# Designing a minibinder for V-type proton ATPase subunit E 2-like

The target was V-type proton ATPase subunit E 2-like, from Euteleostomi.

Target sequence, possibly one domain of the protein: MGPQQRSAIEKVLGVYQGLLDKLVLQGLLRLLEPVVIIRCRPQDLLLVEAAVLKAIPEYMAVSHKCVEVQVDQEVHLSMNAAGGVEVYSGNQRIKVSNTLESRLDLLAQQKMPEIRKALFGANANRKFFI

Starting binder sequence: QKKKLSAKEEKVVEQLEEIVKEPVIASAVVLIEEGGDGDDEAAELGKKFKSYYETKLFNLLAEDVDDDDEKERVARLVEEAYERSVNKLLQ

Structure prediction before any mutation:
């Protein structure tokens, strides 16, 4: 592997590390739980652990609350997932899904009614059974 | 040969592009284009996300569409929106 290939890989990993840093912190702030479990792909464990170490002091500064964060070493996202994290409360009843798939799903569902209307139109003769 | 998009189709493509402008999604698109053809985990992320993006938007937009020609039109619009988004992000 030449120096140019190594430099390109390091740049891409830096972008992904920055993305994980944001997704972990955002998940903690949306959850606001005292104990948190984070799940990620097996290959992302080291990057997510680094993201957690950065996120805890920032979370405490912003929320004025303590948090205990555990990165799950036993249960992972699929190796075939696109990436990101899932953030759970300690009892696992509340989840914030900050995977790339889940972020796209949320945005698409929010915008799709307007997009479908733009493409297919509102039909004045549309039948309503409600 | 590609047909020129209608005014309605242009608006649809522009609205699909708004999804990619979200900073997390935009970062994922950059990962796809910067990852190249490597086998590392970041390149794998980009390839998997692109596949998910195209499939998800097609399925949502073509929900309840029965006509095969209309389905092909939806797929074309999703692909056009992705291509435009890549070009704008990499300028």
């Amino acid at each position: 592997m030449g120096p140019q290939q190594r430099s390109a890989i390091e740049k891409v990993l830096g972008v992904y590390q920055g993305l994980l840093d944001k997704l972990v912190l955002q998940g903690l702030l949306r959850l606001l739980e005292p104990v948190v479990i984070i799940r990620c792909r097996p290959q992302d464990l080291l990057l997510v652990e680094a993201a957690v170490l950065k996120a805890i002091p920032e979370y405490m500064a912003v929320s004025h609350k303590c948090v205990e964060v555990q990165v799950d070493q036993e249960v992972h996202l699929s190796m075939n997932a696109a990436g990101g994290v899932e953030v759970y409360s300690g009892n696992q009843r509340i989840k914030v899904s900050n995977t790339l798939e889940s972020r796209l799903d949320l945005l698409a569902q929010q915008k799709m009614p307007e997009i479908r209307k733009a493409l297919f139109g509102a039909n004045a003769n549309r039948k309503f059974f409600i | 040969q590609k047909k020129k998009l209608s005014a309605k189709e242009e608006k649809v493509v522009e609205q699909l592009e708004e999804i990619v402008k979200e900073p997390v999604i935009a970062s994922a698109v950059v990962l796809i284009e910067e990852g190249g053809d490597g086998d590392d985990e970041a390149a794998e992320l980009g390839k998997k996300f692109k596949s998910y993006y195209e499939t998800k938007l097609f399925n949502l937009l073509a929900e309840d569409v029965d006509d095969d020609d209309e389905k092909e039109r939806v797929a074309r619009l999703v692909e056009e929106a992705y291509e435009r988004s890549v070009n704008k992000l990499l300028q």

Every structure and binding effect described here was predicted by a model, and none was measured in an experiment.

## Binder helix 1 and the start of helix 3

With Q15L/E22D installed, the binder was predicted to be superior to the starting design. In helix 1, Q15 had rested against target I115, and leucine reached both I115 and E114, plausibly giving the isoleucine a better nonpolar partner. In the following loop, the shorter D22 kept the salt bridge to target R103 and the contact with L107. Binder E18 also gained a salt bridge to target K111. Neither mutation could be credited alone, and both entered the working design.

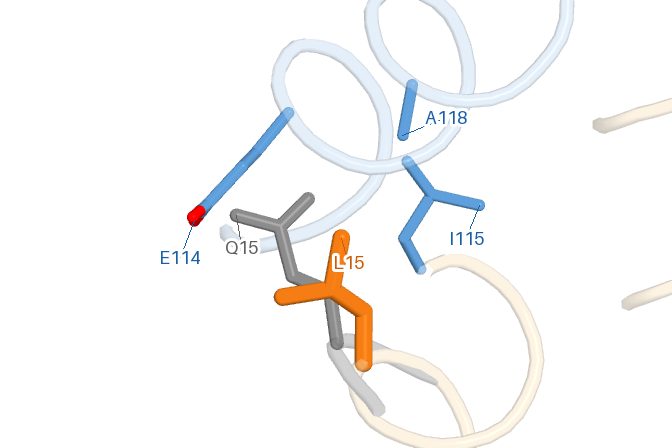
Q15L is shown with the old side chain in gray, the new one in orange, and target E114, I115 and A118 in blue. Dashes in these pictures mark polar contacts in a single prediction; the text goes by what most predictions agree on, which may be fewer bonds.

Once L45S was made, the modelled binder gripped the target far more tightly than the working design did. In helix 3, leucine had lain against target Y16 and A82. Serine still touched Y16 and formed a hydrogen bond to the A82 backbone, while binder E41 gained a backbone hydrogen bond to target R41 and contact with L13. A smaller residue may have let the helix settle more comfortably. L45S was carried forward.

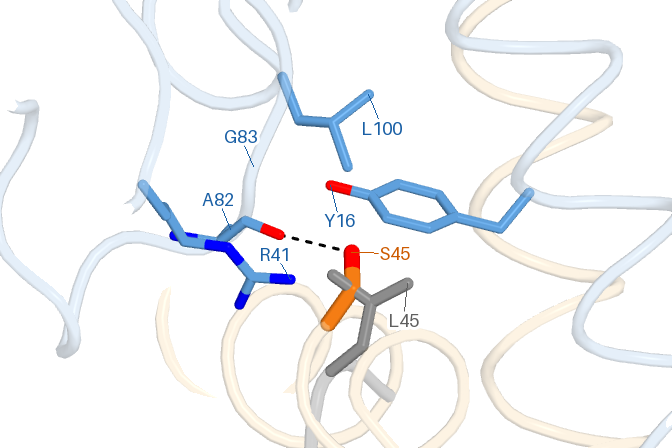
L45S is shown among target Y16, R41, A82, G83 and L100.

## Binder helix 2 and the loop after helix 3

Put simply, L31I/K48N made the binder stick far less tightly in the prediction. Isoleucine in helix 2 kept leucine's contacts with target V15 and Y16 and added V12. In helix 3, the long K48 had stretched along target N80, A81 and A82, whereas asparagine found no lasting partner. Either mutation could have been responsible, and neither was kept.

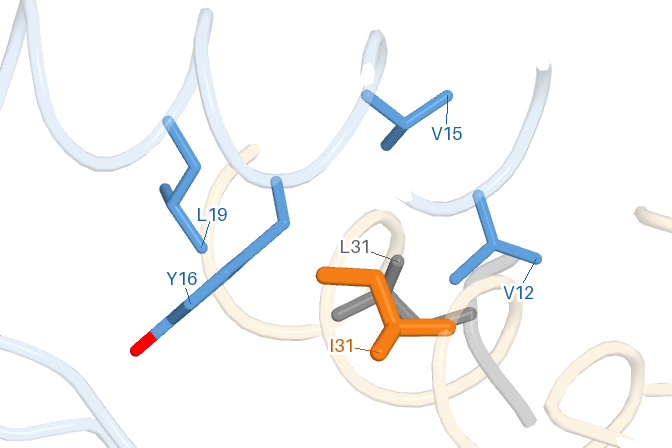
L31I is shown beside target V12, V15, Y16 and L19.

From what the model said, D64W likely had no effect on binding. This loop aspartate had formed a salt bridge with target R116. Tryptophan instead spread over target R116, F120, R126 and I130, with a backbone hydrogen bond to R126, while binder L61 lost its backbone bond to R116. The added surface may only have offset the lost polar interactions. The working design kept D64.

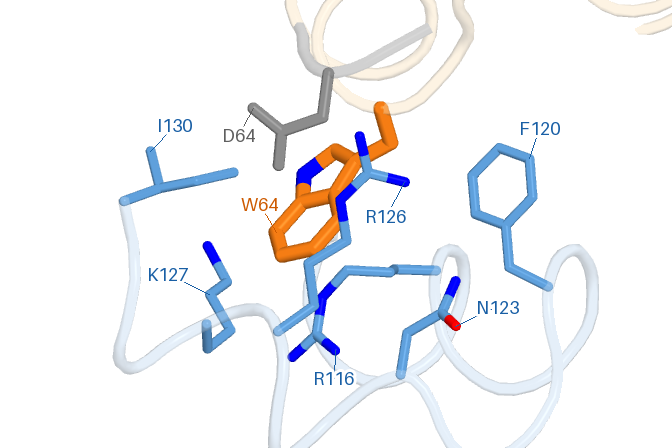
D64W is shown near target R116, F120, R126 and I130.

With L31I/L61M installed, the binder was predicted to be markedly inferior, and the pair was dropped. I31 again added target V12, and M61, at the end of helix 3, added target L119 to leucine's contacts with M112 and I115. Farther away, binder E41 lost its hold on target L13 and R41. Two poor designs now shared L31I, which cast suspicion on it without isolating it.

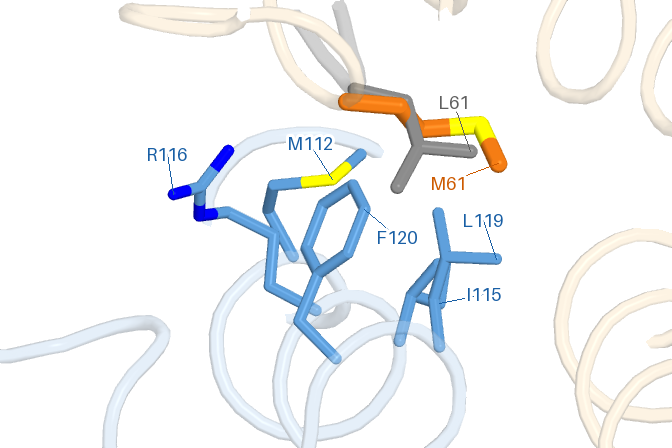
L61M is shown among target M112, I115, R116, L119 and F120.

## Binder helix 3 and its neighbours

Once S45I/K48A was made, the binder was expected to grip far more loosely than the working design. Isoleucine touched target Y16 but could not make serine's hydrogen bond to A82. Alanine at 48 reached only A82, giving up lysine's contacts with target N80 and A81. Renewed bulk at 45, lost reach at 48, or both may have unsettled the helix beside this target loop. Both mutations were discarded.

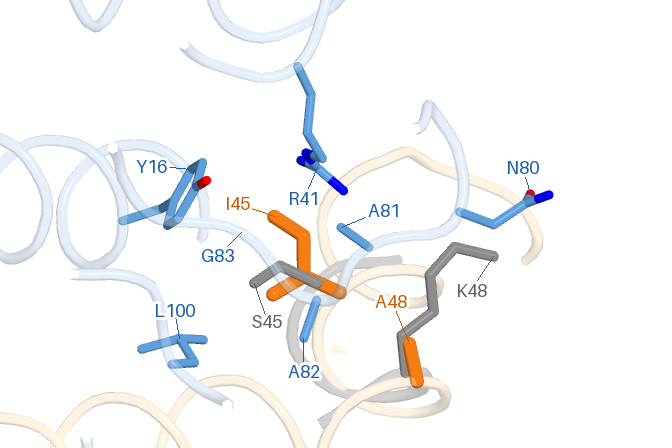
S45I/K48A is shown with target Y16, N80, A81 and A82.

In short, I25Q/A42S greatly weakened predicted binding and was rejected. I25 in helix 2 had nestled against target R103, L104 and L107, but the binder shifted position and glutamine met target V15 instead. A42 in helix 3 had fitted against target V12, L13 and Y16, whereas serine held no consistent contact. Both mutations put polar groups on largely nonpolar surfaces, a plausible cause of the shift, although their effects could not be separated.

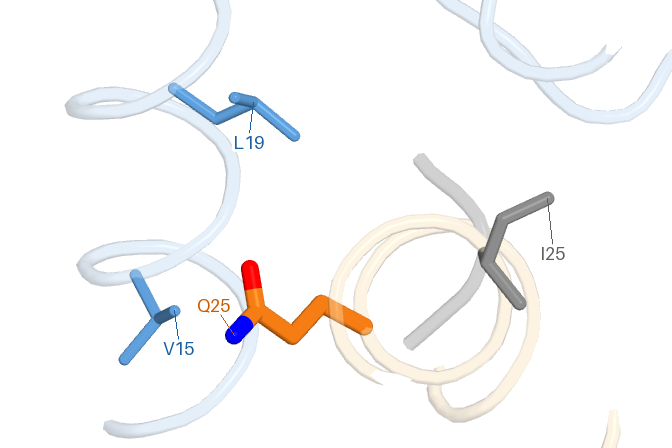
I25Q is shown near target V15 and L19, with the old binder overlaid on the new pose.

According to the model, S45A likely left binding unchanged. Alanine stayed against target Y16 but lacked the hydroxyl that had bonded to the A82 backbone. That hydrogen bond therefore seemed dispensable, and the earlier gain from L45S probably came mostly from removing leucine's bulk. The working design retained S45.

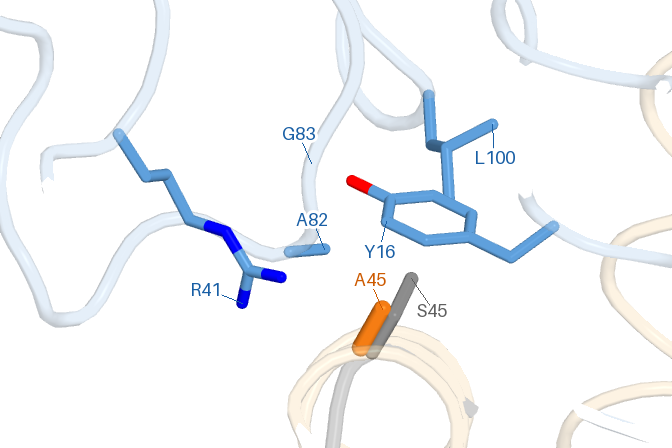
S45A is shown among target Y16, R41, A82, G83 and L100.

With S45V/L57A in place, the modelled binder proved much poorer. Valine contacted target Y16 and A82 without serine's hydrogen bond, and binder E41 lost its backbone bond to target R41, as it had in the design containing I45. L57, farther along helix 3, had only grazed target A108, and alanine made no stable contact. Crowding at 45 fitted the earlier results, though L57 might also have supported the binder's own fold. Neither mutation was kept.

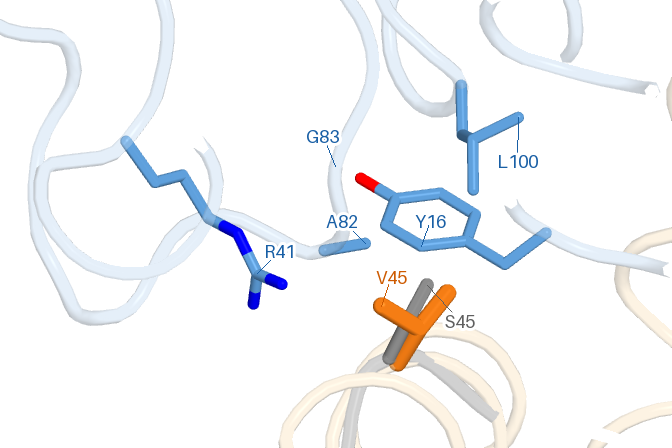
S45V is shown with target Y16, R41, A82, G83 and L100.

Once D64G was made, the predicted grip was about as tight as the working design's. Glycine gave up the salt bridge to target R116, but binder E63 formed a backbone hydrogen bond to that arginine, and binder L61 and L77 picked up target L119. The region seemed able to engage the target in more than one way. D64 stayed.

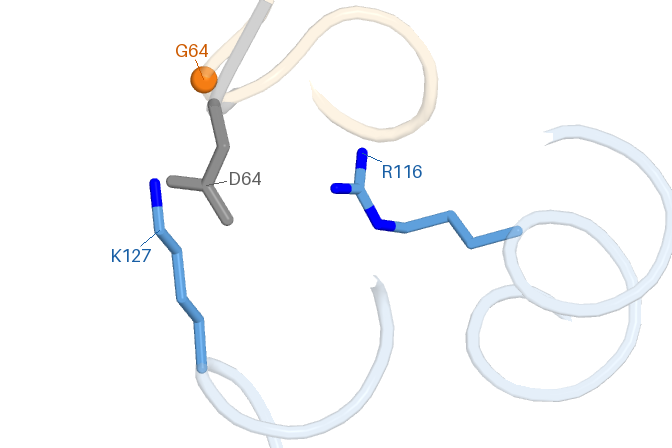
D64G is shown near target R116 and K127.

Put simply, A42I/Y52R made the modelled binder stick much less tightly, and the pair was set aside. In helix 3, Y52 had lain across target E101, L104 and D105, with a hydrogen bond to D105. Arginine left L104 and D105, forming a salt bridge with E101 and a hydrogen bond to the target N80 backbone. I42 kept alanine's partners, target V12, L13 and Y16, but needed more room. Either the lost aromatic ring or crowding at 42 could have outweighed the new polar bonds.

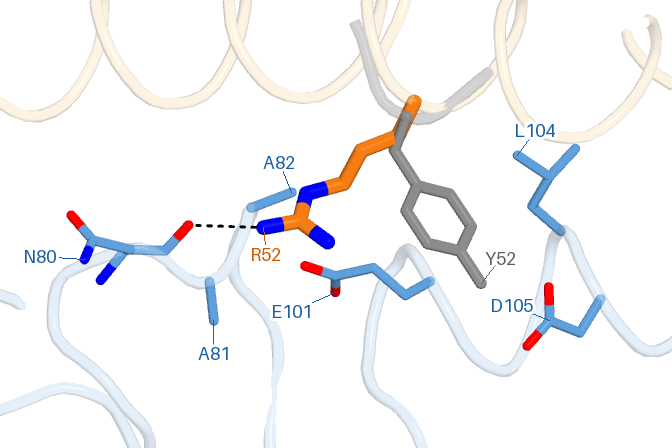
Y52R is shown with target N80, E101, L104 and D105.

## The edges of the interface

From what the model said, V30K/L61M likely made no difference to binding and was not adopted. Lysine in helix 2 lost valine's contact with target V15, while M61 again reached target L119. Binder E63 gained a backbone bond to target R116 as D64 lost its salt bridge. Methionine thus appeared tolerable at 61, and the V30 contact did not seem essential.

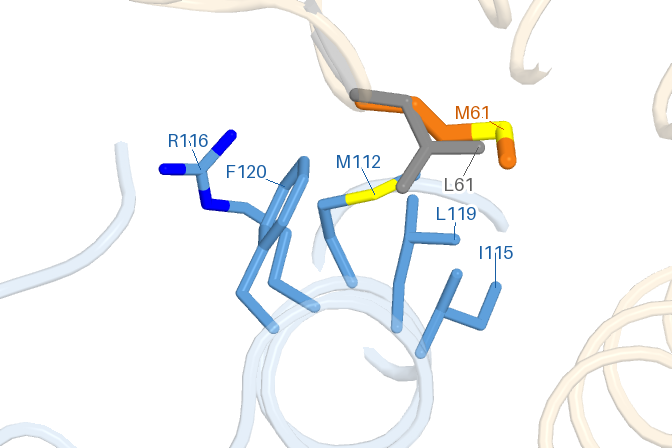
L61M is shown beside target M112, I115, R116, L119 and F120.

With E18D/E63D installed, the binder was predicted to be equivalent. Despite being one carbon shorter, D18 in helix 1 preserved both the packing and the salt bridge with target K111. In the loop, E63 had only brushed target R116, so aspartate's lack of contact removed little. The working design was unchanged.

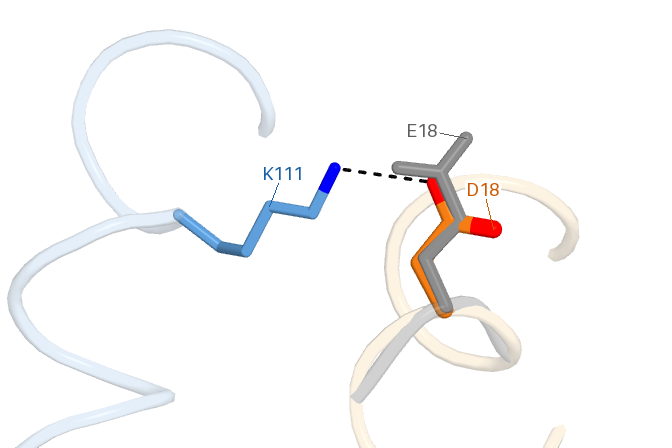
E18D is shown next to target K111.

Once L61M/L77V was made, the binder was expected to hold on about as tightly as the working design. Methionine reproduced leucine's contacts with target M112 and I115 and its backbone bond to R116, suggesting that either flexible nonpolar residue suited this patch. In helix 4, valine lost only a marginal contact with target L119. Neither mutation was carried forward.

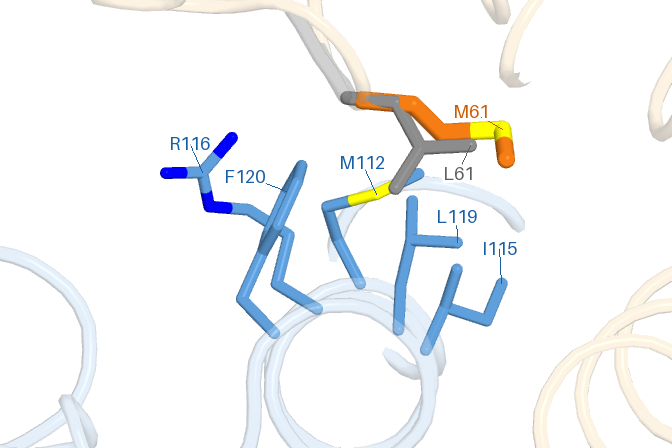
L61M is shown against target M112, I115, R116, L119 and F120.

In brief, E44D left the modelled binder sticking much as before. This helix 3 glutamate had scarcely reached target R41, whereas aspartate formed a salt bridge with it and a hydrogen bond to Q43. However, binder K48 came close to the similarly charged R41, and binder E41 lost target L13. These costs may have cancelled the new attractions, and E44 remained.

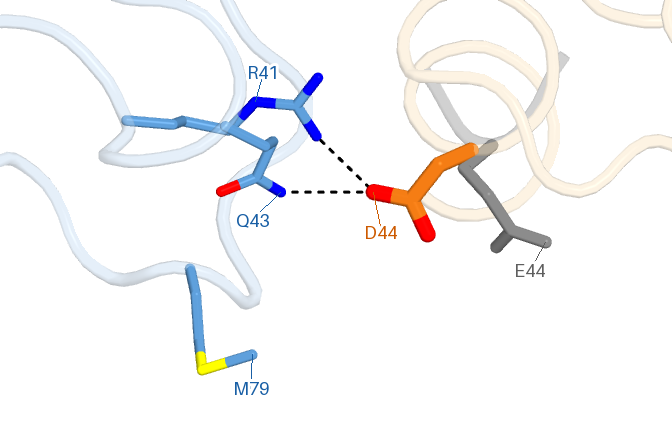
E44D is shown with target R41, Q43 and M79.

According to the model, L15I/D64V likely had no net effect on binding. I15 added target K111 to leucine's E114 and I115, although binder V12 and L16 lost their respective contacts with target A118 and I115. V64 exchanged the salt bridge for packing against target R116 and F120. Contacts seemed merely to have been redistributed, and the pair was not retained.

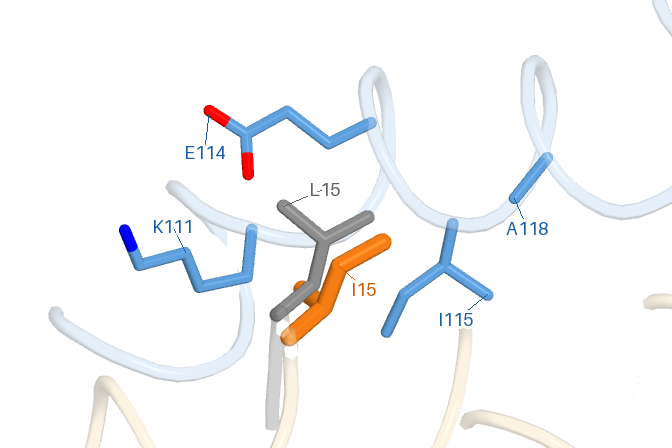
L15I is shown among target K111, E114, I115 and A118.

## Around the target's first helix

With K21E/E34Y installed, the binder was predicted to be far inferior. Neither residue at 21, in helix 1, held a lasting target contact. In helix 2, tyrosine replaced E34's salt bridge to target K11 with packing against target V12, and binder E41 and A42 also lost contacts. The missing charge pair was a plausible cause, but the charge reversal at 21 could have acted indirectly. Both mutations were dropped.

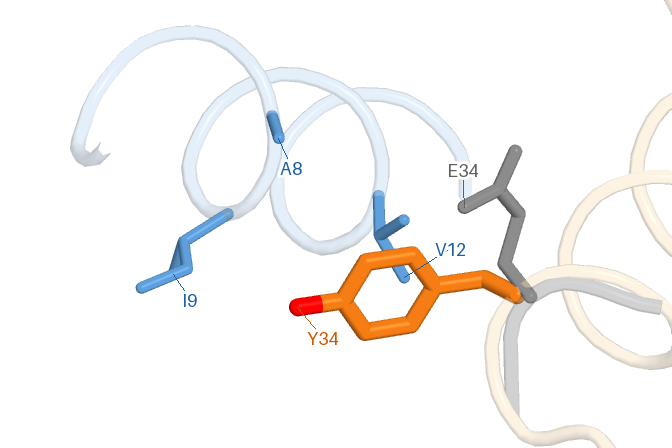
E34Y is shown near target A8, I9 and V12, with the old binder overlaid on the new pose.

Once E41P/S45A was made, the computed grip roughly matched that of the working design. Proline lost glutamate's contacts with target L13 and L47 but kept Q43 and the backbone bond to R41. Its place at the start of helix 3, where proline is often tolerated, may have helped. A45 again touched target Y16 without bonding to A82. The working design kept E41 and S45.

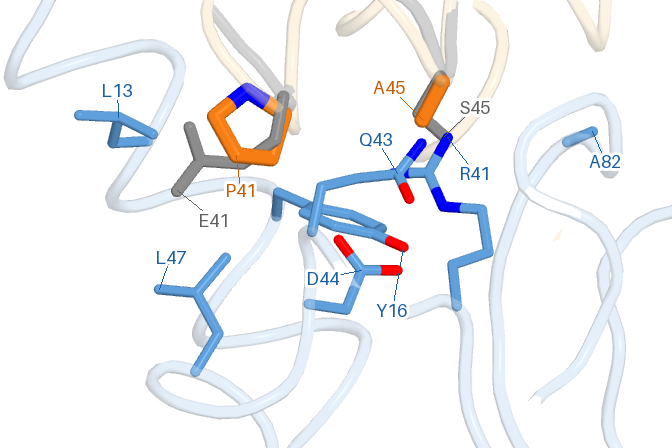
E41P/S45A is shown with target L13, Y16, R41, Q43, L47 and A82.

Put simply, L31I alone made the binder stick far less tightly in the model, and it was rejected. Isoleucine added target V12 to V15 and Y16, while binder K11, S27 and E41 lost target A118, L19 and L13, respectively. Isoleucine branches closer to the backbone than leucine, which may have disturbed the seating of helix 2. This mutation was enough to account for both earlier designs that contained it, leaving the effect of K48N unknown.

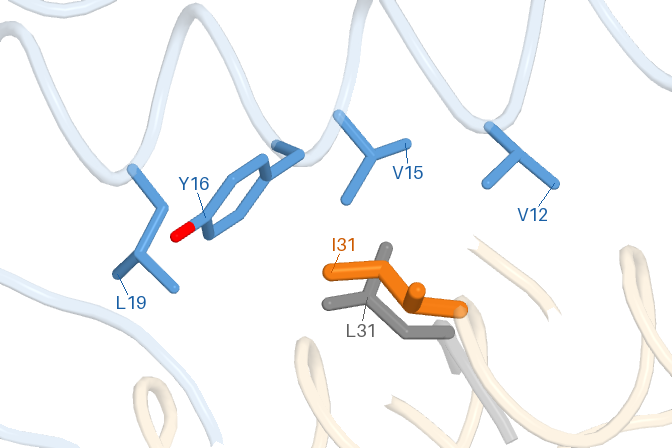
L31I is shown among target V12, V15, Y16 and L19.

## The interface as a whole

The best design carried Q15L/E22D/L45S. It was predicted to bind far better than the starting binder, and its interface was modelled with confidence.

Final binder sequence: QKKKLSAKEEKVVELLEEIVKDPVIASAVVLIEEGGDGDDEAAESGKKFKSYYETKLFNLLAEDVDDDDEKERVARLVEEAYERSVNKLLQ

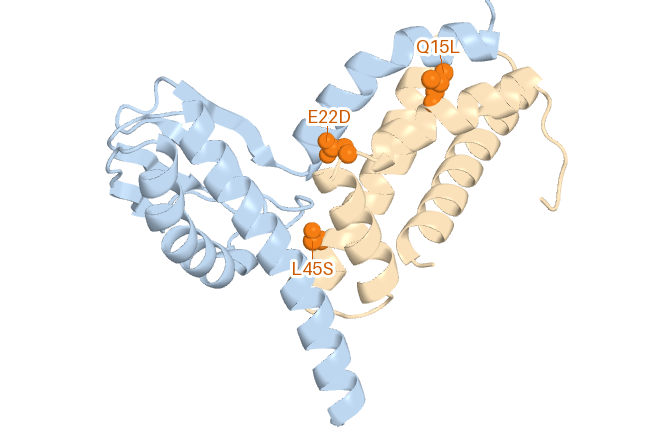
The final complex is shown with the target in pale blue, the binder in pale orange, and side chains that differ from the start as orange spheres.

The predictions favored a broad nonpolar interface supported by complementary charges. Binder V12, L15, L16 and I19 lined the target stretch from L107 to L119. Binder I25, F49, Y52 and Y53 gathered around target L104, and binder L60 and L61 met target M112. Salt bridges joined binder E18, D22, E34 and K56 to target K111, R103, K11 and D105, respectively. Several of these positions were never varied, so their importance rested on the modelled structure alone.

The clearest preferences concerned shape near target Y16: a small residue at binder position 45, either serine or alanine, and leucine rather than isoleucine at 31. Paired mutations suggested, less firmly, keeping a nonpolar residue at 25, an acid at 34, alanine at 42, lysine at 48 and an aromatic ring at 52, and avoiding valine or isoleucine at 45. Binder positions 18, 30, 41, 44, 61, 63, 77 and especially 64 tolerated the replacements tried. Above all, the predictions favored avoiding bulk at 45 and preserving the fit around Y16, since additional contacts did not reliably improve computed binding.